Researcher: The target is a bacterial thioesterase, possibly just one domain of it, and the binder is an antibody Fv.

The target sequence is: MFTQTMIAGWGDMDFNSHMRNTAYLDKSADSRMLFFAAHGFSAQEFARRRIGPVVRKDEVDYFREVNLLETIEVGLSLAGLSEDGSRFRLCNEFTRADGKPSARVISTGGWLDLAARKLIVPPEALLAAMRLLPRTDDFVALPSSV

The starting design is: VH: QVQLQESGPGLVKPSETLSLTCTVSGFSMKKTTQHWVRQAPGKGLEWLGVIANKDGISYNTPFTSRLTISVDTSKNQFSLKLSSVTAADTAVYYCARYAHASIDHWGQGTLVTVSS VL: EIVLTQSPDFQSVTPKEKVTITCRASQSALTNLHWYQQKPDQSPKLLIKHASILVSGIPSRFSGSGSGTDFTLTINSLEAEDAATYYCQQTFMLPWTFGQGTKLEIK

A model of the two together, with the target as the first chain:
């Protein structure tokens, strides 16, 4: 459903001139924030509501290198969701211009009320947006965190 | 080979329900999203809605009260129902697949005429 | 809702001319904008995805550029078979939207 084209920039490179491990996490976060913004949850809207996504675990598989200034497609899909939406597994897949996979990032997390500093059920509109994401082959239903 | 094929009645009476089915082959609907688009005669393309799965559905705003999109993965099909049709709903209806960052495959289209 | 406005609505062109079609978005669509060709009585055919990526099998005379709100489809040496209607489409924000179309005819 949601895909962004990104460029492997100067600041994304490691010593070997390949996209470094942490750059995949950064671009995954960018992909997710753009998705939320496209559904009415901009960074400003999150700040106004005093809520935000939190990640407890990142899992990354690396397949192929990405070189400086290469164009990559960054897809977003759903690898898990609780019925109330309080817990998610979000998957970003990184595809090189030649169509071959570069990396797969899965982040497990939930939603935090920043004022109360506790886990919450997300707003209904945000849960509805999450349900529009295509599901991975290994999608699992998750238990609620609240 | 990716293929999408629309089927259903080509003539529907006003106030009745327009019902179409799209049969897919050559890909998994699990990793893609499925869309309905229509085109009134001589007019442009109009996006109707998307289905990702039984719980993930979104409709274009004018259609939220009349449109139902559903999927049957065991039959490799997804479907459209548009209730309370009028002559304004006369169009060619396309089913389409979103994959690889775009709508990359379309069905051939089926003309549905709303007439007494 | 992101409204896409194409220009021109219609153009009559001579073979081998360079043709430029523009698509303007009412708010940013990033690079999530695509170009389709539709010939009479046919379904749309994807030409360019993500503003500038030429789809496999599409002639190299087609190209796309732009980001944000301003996008361009270029046909660098028009051939008779390119007579068609061209649509831009954005996939950044639901509801997805199409431009109104640009019809090209051969003089």

Where does the antibody sit?

Modeller: It covers the target's N-terminal strand, parts of nearby helices and a loop near the C-terminus. All the structures and outcomes we discuss are computed, and none is measured. Binder residues carry H: or L: for the heavy or light chain, while target residues have no prefix. Numbering is sequential along each chain and follows no antibody scheme.

Researcher: What does H:A101Y do to the predicted strength of the complex?

Modeller: It is predicted to weaken it, so the starting design remains the current lead. H:Ala101, in CDR-H3, rests against Thr3 on the target's first strand. Tyrosine keeps that contact and also reaches Gly75, so lost contacts don't explain the result. The ring may simply be awkward to fit so close to the strand.

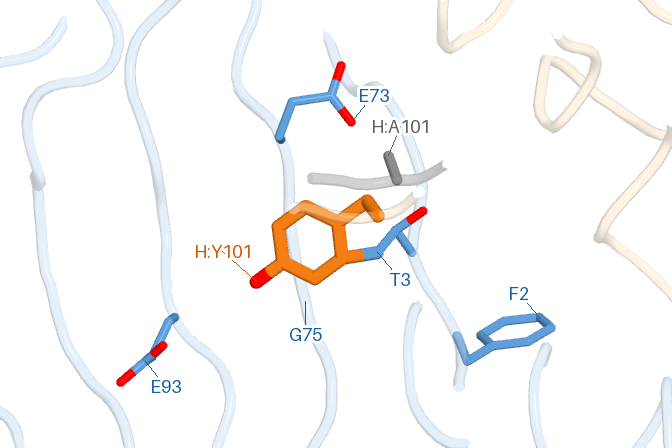
H:A101Y near Thr3, Glu73 and Gly75, with the old side chain gray, the new one orange and target residues blue. The close-ups each come from a single predicted structure, whose polar contacts are dashed; only those that persist from model to model count as bonds in the text.

Researcher: Judge the H:A52D variant: does modelled binding drop?

Modeller: Yes, predicted binding drops sharply. H:Ala52, in CDR-H2, lies against Leu132, whereas the aspartate variant cannot be placed reliably on the target. A likely reason is that a carboxylate beside a leucine gives up water without gaining a polar partner.

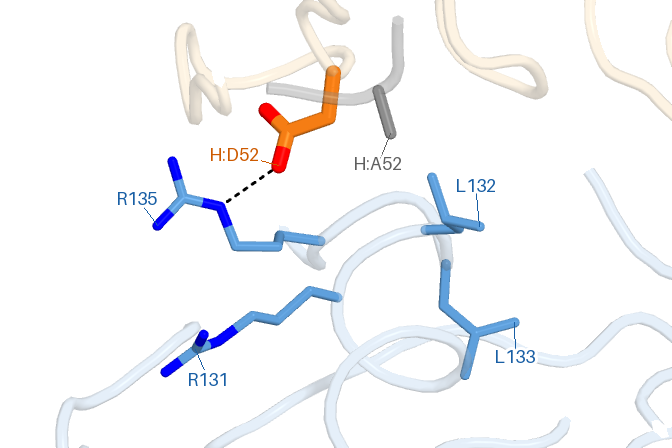
H:A52D beside target residues Arg131, Leu132 and Arg135.

Researcher: Help me understand how H:A101Q affects recognition of the target.

Modeller: Predicted recognition suffers badly. The alanine's contact with Thr3 goes, and glutamine finds no lasting partner to replace it. A long, flexible amide seems a poor substitute for a methyl group here.

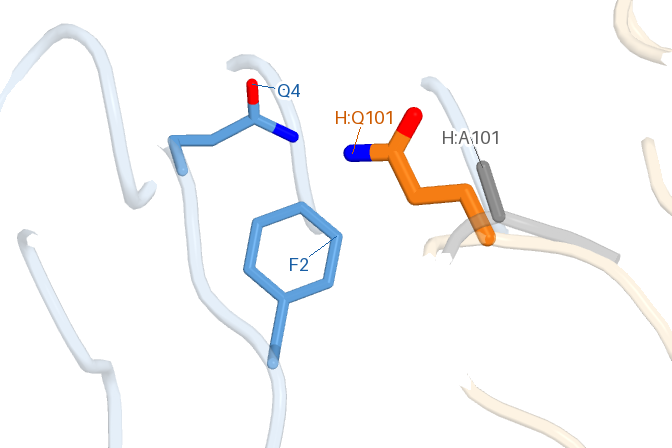
H:A101Q with target residues Phe2 and Gln4, the old binder superimposed on the new pose.

Researcher: Is H:K31W expected to be a gain-of-affinity swap?

Modeller: No, it greatly reduces predicted affinity. H:Lys31, in CDR-H1, forms a salt bridge with Asp137, and with tryptophan the binding arrangement becomes uncertain. The swap both removes a charge and sets a large, rigid ring beside a polar loop, and this variant can't separate those effects.

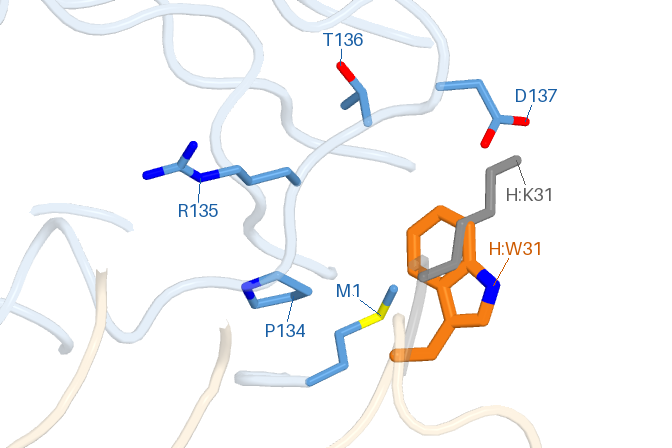
H:K31W beside the target loop from Pro134 to Asp137.

Researcher: Is H:K31R predicted to strengthen or weaken binding?

Modeller: It is predicted to strengthen it, and this variant becomes the current lead. Where lysine pairs with Asp137, arginine lies against that residue and forms a salt bridge with Glu93. Its longer reach and broad charged tip may suit a surface with more than one acidic partner.

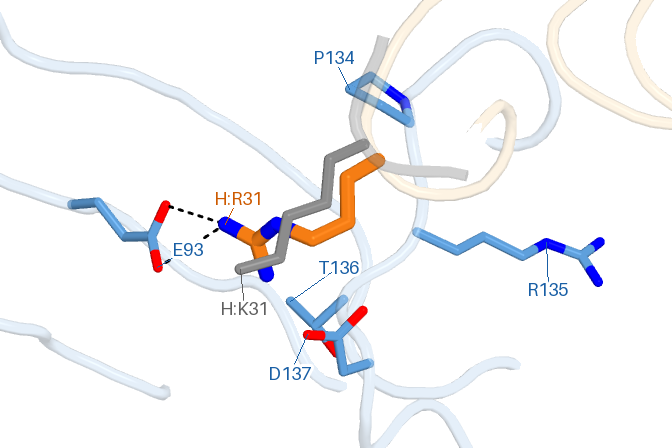
H:K31R with target residues Glu93, Arg135 and Asp137.

Researcher: I'm deciding whether to order H:T33M. Is it expected to bind better or worse than the current lead?

Modeller: Much worse; predicted binding falls steeply. H:Thr33, in CDR-H1, touches both Met1 and Pro134, and methionine keeps only Pro134. H:Tyr98 also loses its packing against Met1, and L:Asn32 its hydrogen bond to the Thr3 backbone. The longer side chain appears to unsettle the target's N-terminus, with consequences for both antibody chains.

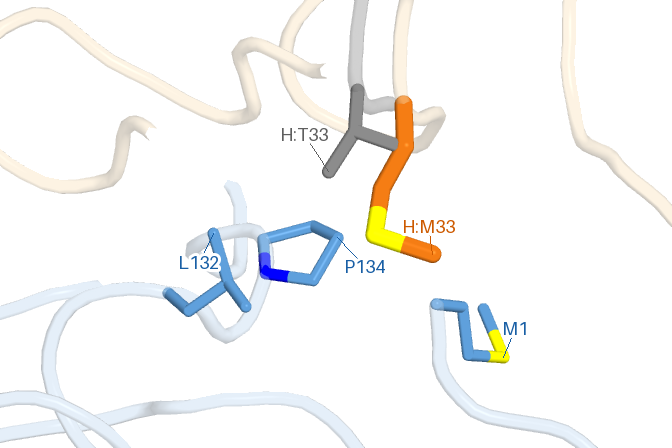
H:T33M among target residues Met1, Leu132 and Pro134.

Researcher: What does H:K30T do to the strength of the modelled complex?

Modeller: It is predicted to strengthen it, so the swap joins H:K31R in the current lead. The CDR-H1 lysine leans on Arg135 and hydrogen-bonds to the Asp137 backbone. Threonine gives up both contacts but retains the backbone-to-backbone hydrogen bond with Arg135. H:Tyr98 also loses its bond to the Met1 backbone, so the contacts don't account for the gain. Perhaps a short, branched residue steadies the loop.

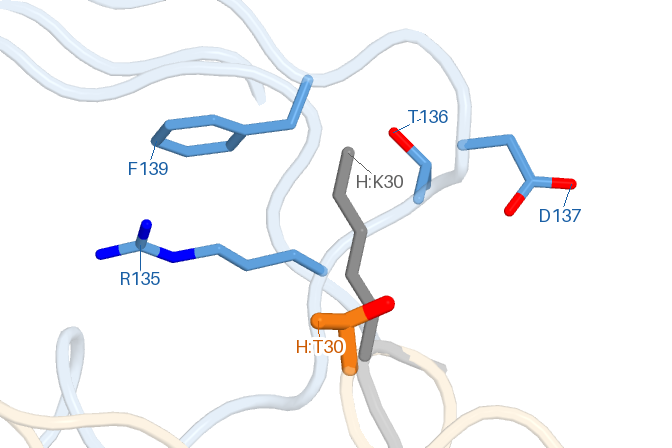
H:K30T near target residues Arg135, Asp137 and Phe139.

Researcher: Take L:F92G: does computed binding drop?

Modeller: Yes, it is predicted to drop a long way. L:Phe92, in CDR-L3, nestles against Phe2 and Ala38, while glycine only grazes Ala38. The contacts of L:Leu30 with Leu34 and L:Leu94 with Met1 disappear too, as does the L:Asn32 bond to the Thr3 backbone. The ring probably covers a hydrophobic patch and helps seat its neighbours, and glycine may loosen the loop as well.

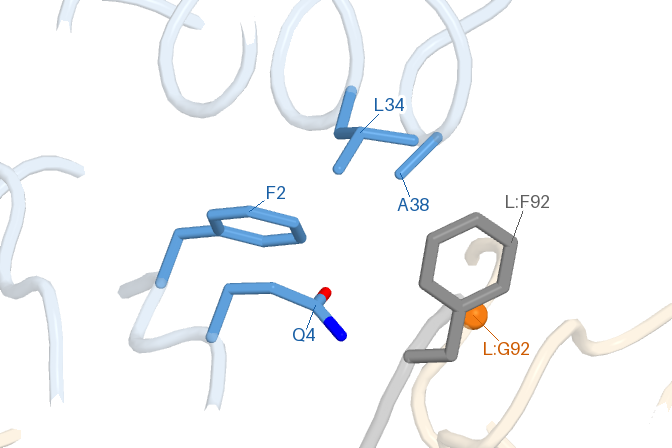
L:F92G with target residues Phe2, Gln4, Leu34 and Ala38.

Researcher: How does H:G56N affect how well the binder recognises the target?

Modeller: Recognition suffers greatly in the prediction. H:Gly56, in CDR-H2, just brushes Arg131 and Leu132, and the asparagine variant has no trustworthy placement to inspect. There may be no room for a side chain against that helix, or the loop may need backbone angles that glycine adopts most easily.

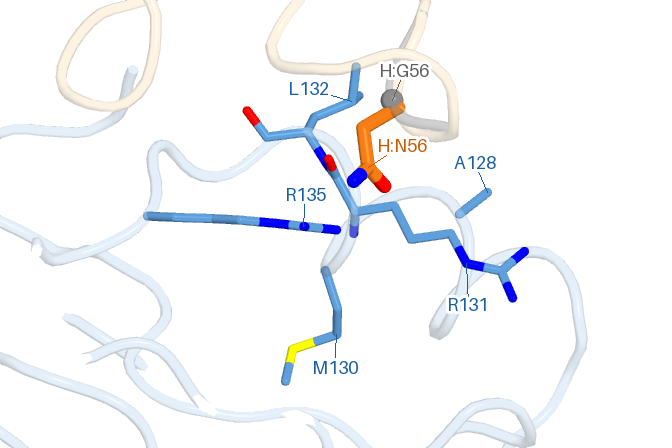
H:G56N near target residues Arg131 and Leu132, the variant superimposed on the earlier design's pose.

Researcher: Does H:A52I bring a gain in predicted affinity?

Modeller: No, it reduces predicted affinity. Isoleucine keeps alanine's contact with Leu132 and adds Pro134, but H:Thr30 and H:Asn53 lose their hydrogen bonds to the backbones of Arg135 and Arg131, respectively. The extra bulk plausibly holds this stretch of target away. Together with the aspartate result, that suggests a place for something both small and nonpolar.

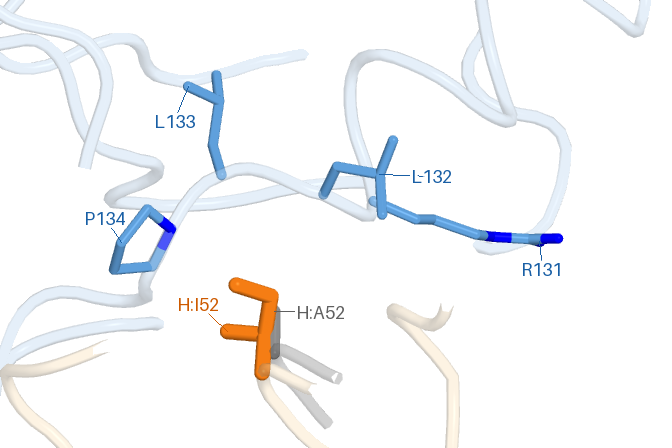
H:A52I beside target residues Arg131, Leu132 and Pro134.

Researcher: Is the H:A101G variant predicted to strengthen or weaken binding?

Modeller: It is predicted to strengthen it, and the swap is carried into the current lead. Glycine has only a faint contact with Thr3, but the light chain's contacts rearrange. L:Thr31 gains a hydrogen bond to Thr5, and L:His50 settles against Thr3 while giving up its Gln4 contact and its own bond to Thr5. Since tyrosine and glutamine both fare worse than alanine, I infer that leaving space here lets the strand sit more comfortably.

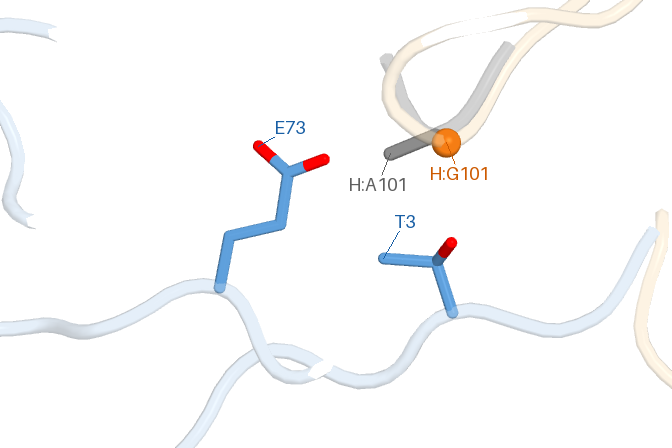
H:A101G with target residues Thr3 and Glu73.

Researcher: If I order H:T32S, should I expect better or worse binding than the current lead?

Modeller: Neither; predicted binding is about the same, and threonine stays. Both residues merely skim Pro134 from CDR-H1, so the methyl group that distinguishes them seems to matter little.

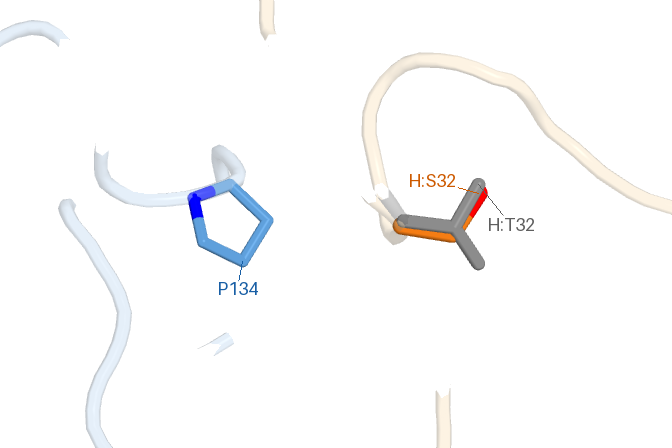
H:T32S next to target residue Pro134.

Researcher: What does H:T33E do to the computed strength of the complex?

Modeller: It is predicted to weaken it. Glutamate trades threonine's packing against Met1 for a hydrogen bond to that residue's backbone and a contact with Pro134. H:Arg31, which pairs with Asp137 in the current lead, also picks up a salt bridge to Glu93. However, H:Val50, L:Leu94 and L:Trp96 all lose their packing against Met1. As with methionine, a longer side chain seems to disrupt the nonpolar cradle around Met1, and the new polar contacts apparently don't repay that.

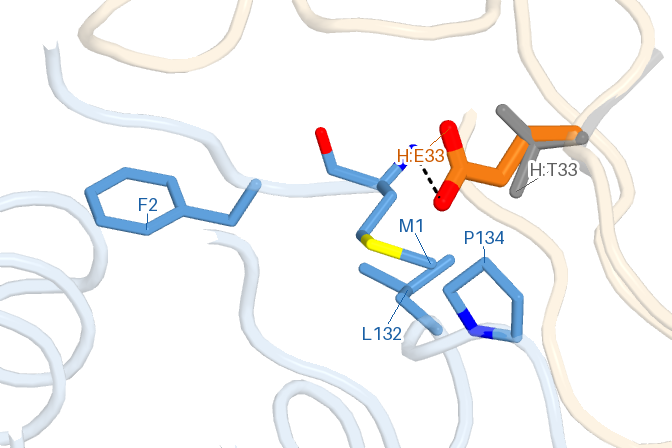
H:T33E among target residues Met1, Phe2 and Pro134.

Researcher: Judge H:R31T: does predicted binding drop?

Modeller: No, it holds about steady in the prediction, and the current lead keeps arginine. Threonine gives up the Asp137 salt bridge and has only glancing contact from Pro134 to Asp137. The charge therefore looks dispensable in this background, which points toward bulk as tryptophan's problem. It also means salt bridges alone may not explain arginine's advantage over lysine.

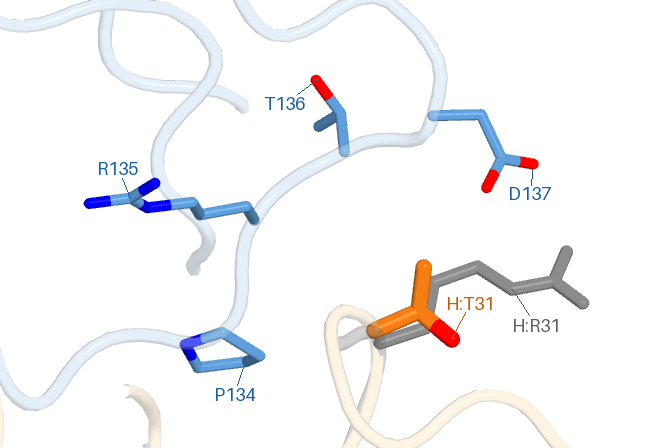
H:R31T beside the target loop from Pro134 to Asp137.

Researcher: Which design comes out best overall?

Modeller: The one carrying H:K30T/H:K31R/H:A101G, which is predicted to bind far better than the start and has a confidently modelled interface.

Its sequence is: VH: QVQLQESGPGLVKPSETLSLTCTVSGFSMTRTTQHWVRQAPGKGLEWLGVIANKDGISYNTPFTSRLTISVDTSKNQFSLKLSSVTAADTAVYYCARYAHGSIDHWGQGTLVTVSS VL: EIVLTQSPDFQSVTPKEKVTITCRASQSALTNLHWYQQKPDQSPKLLIKHASILVSGIPSRFSGSGSGTDFTLTINSLEAEDAATYYCQQTFMLPWTFGQGTKLEIK

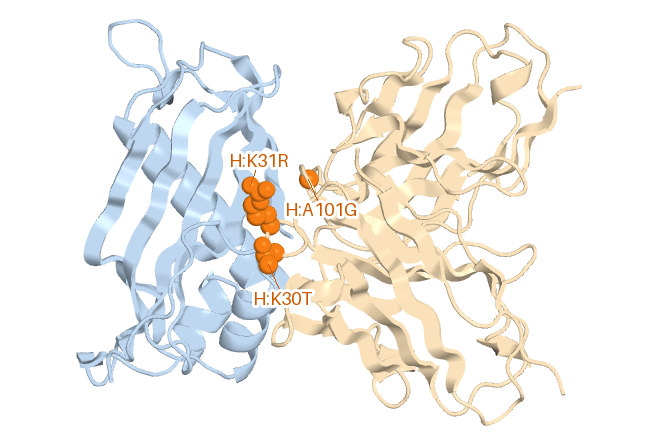
The whole final complex, with the target pale blue, the binder pale orange and the side chains that differ from the start as orange spheres.

Researcher: What does this target want from a binder?

Modeller: The predictions favor nonpolar packing around its N-terminus. H:Thr33, H:Val50, H:Tyr98, L:Leu94 and L:Trp96 surround Met1, and the L:Phe92 ring covers Phe2 and Ala38. Further along the strand, L:Asn32 and L:Thr31 supply hydrogen bonds, and nearby the framework residue L:Lys49 pairs with Glu73. Of these positions, only H:Thr33 and L:Phe92 are varied directly, so the others' roles rest on modelled contacts.

On the target's C-terminal side, they favor a small nonpolar H:Ala52 against Leu132, with H:Thr30 and H:Asn53 close enough to bond to the target backbone. Arginine or threonine serves at H:31, and threonine or serine at H:32. Glycine is the best residue tried at H:56 and H:101.

They disfavor a bulky ring at H:31, longer side chains at H:33 or H:101, a negative charge or extra bulk at H:52, asparagine at H:56 and stripping the ring from L:92. An added contact tends to be a poor trade when it costs the packing around Met1 or the hydrogen bonds to the backbone of Arg131 and Arg135.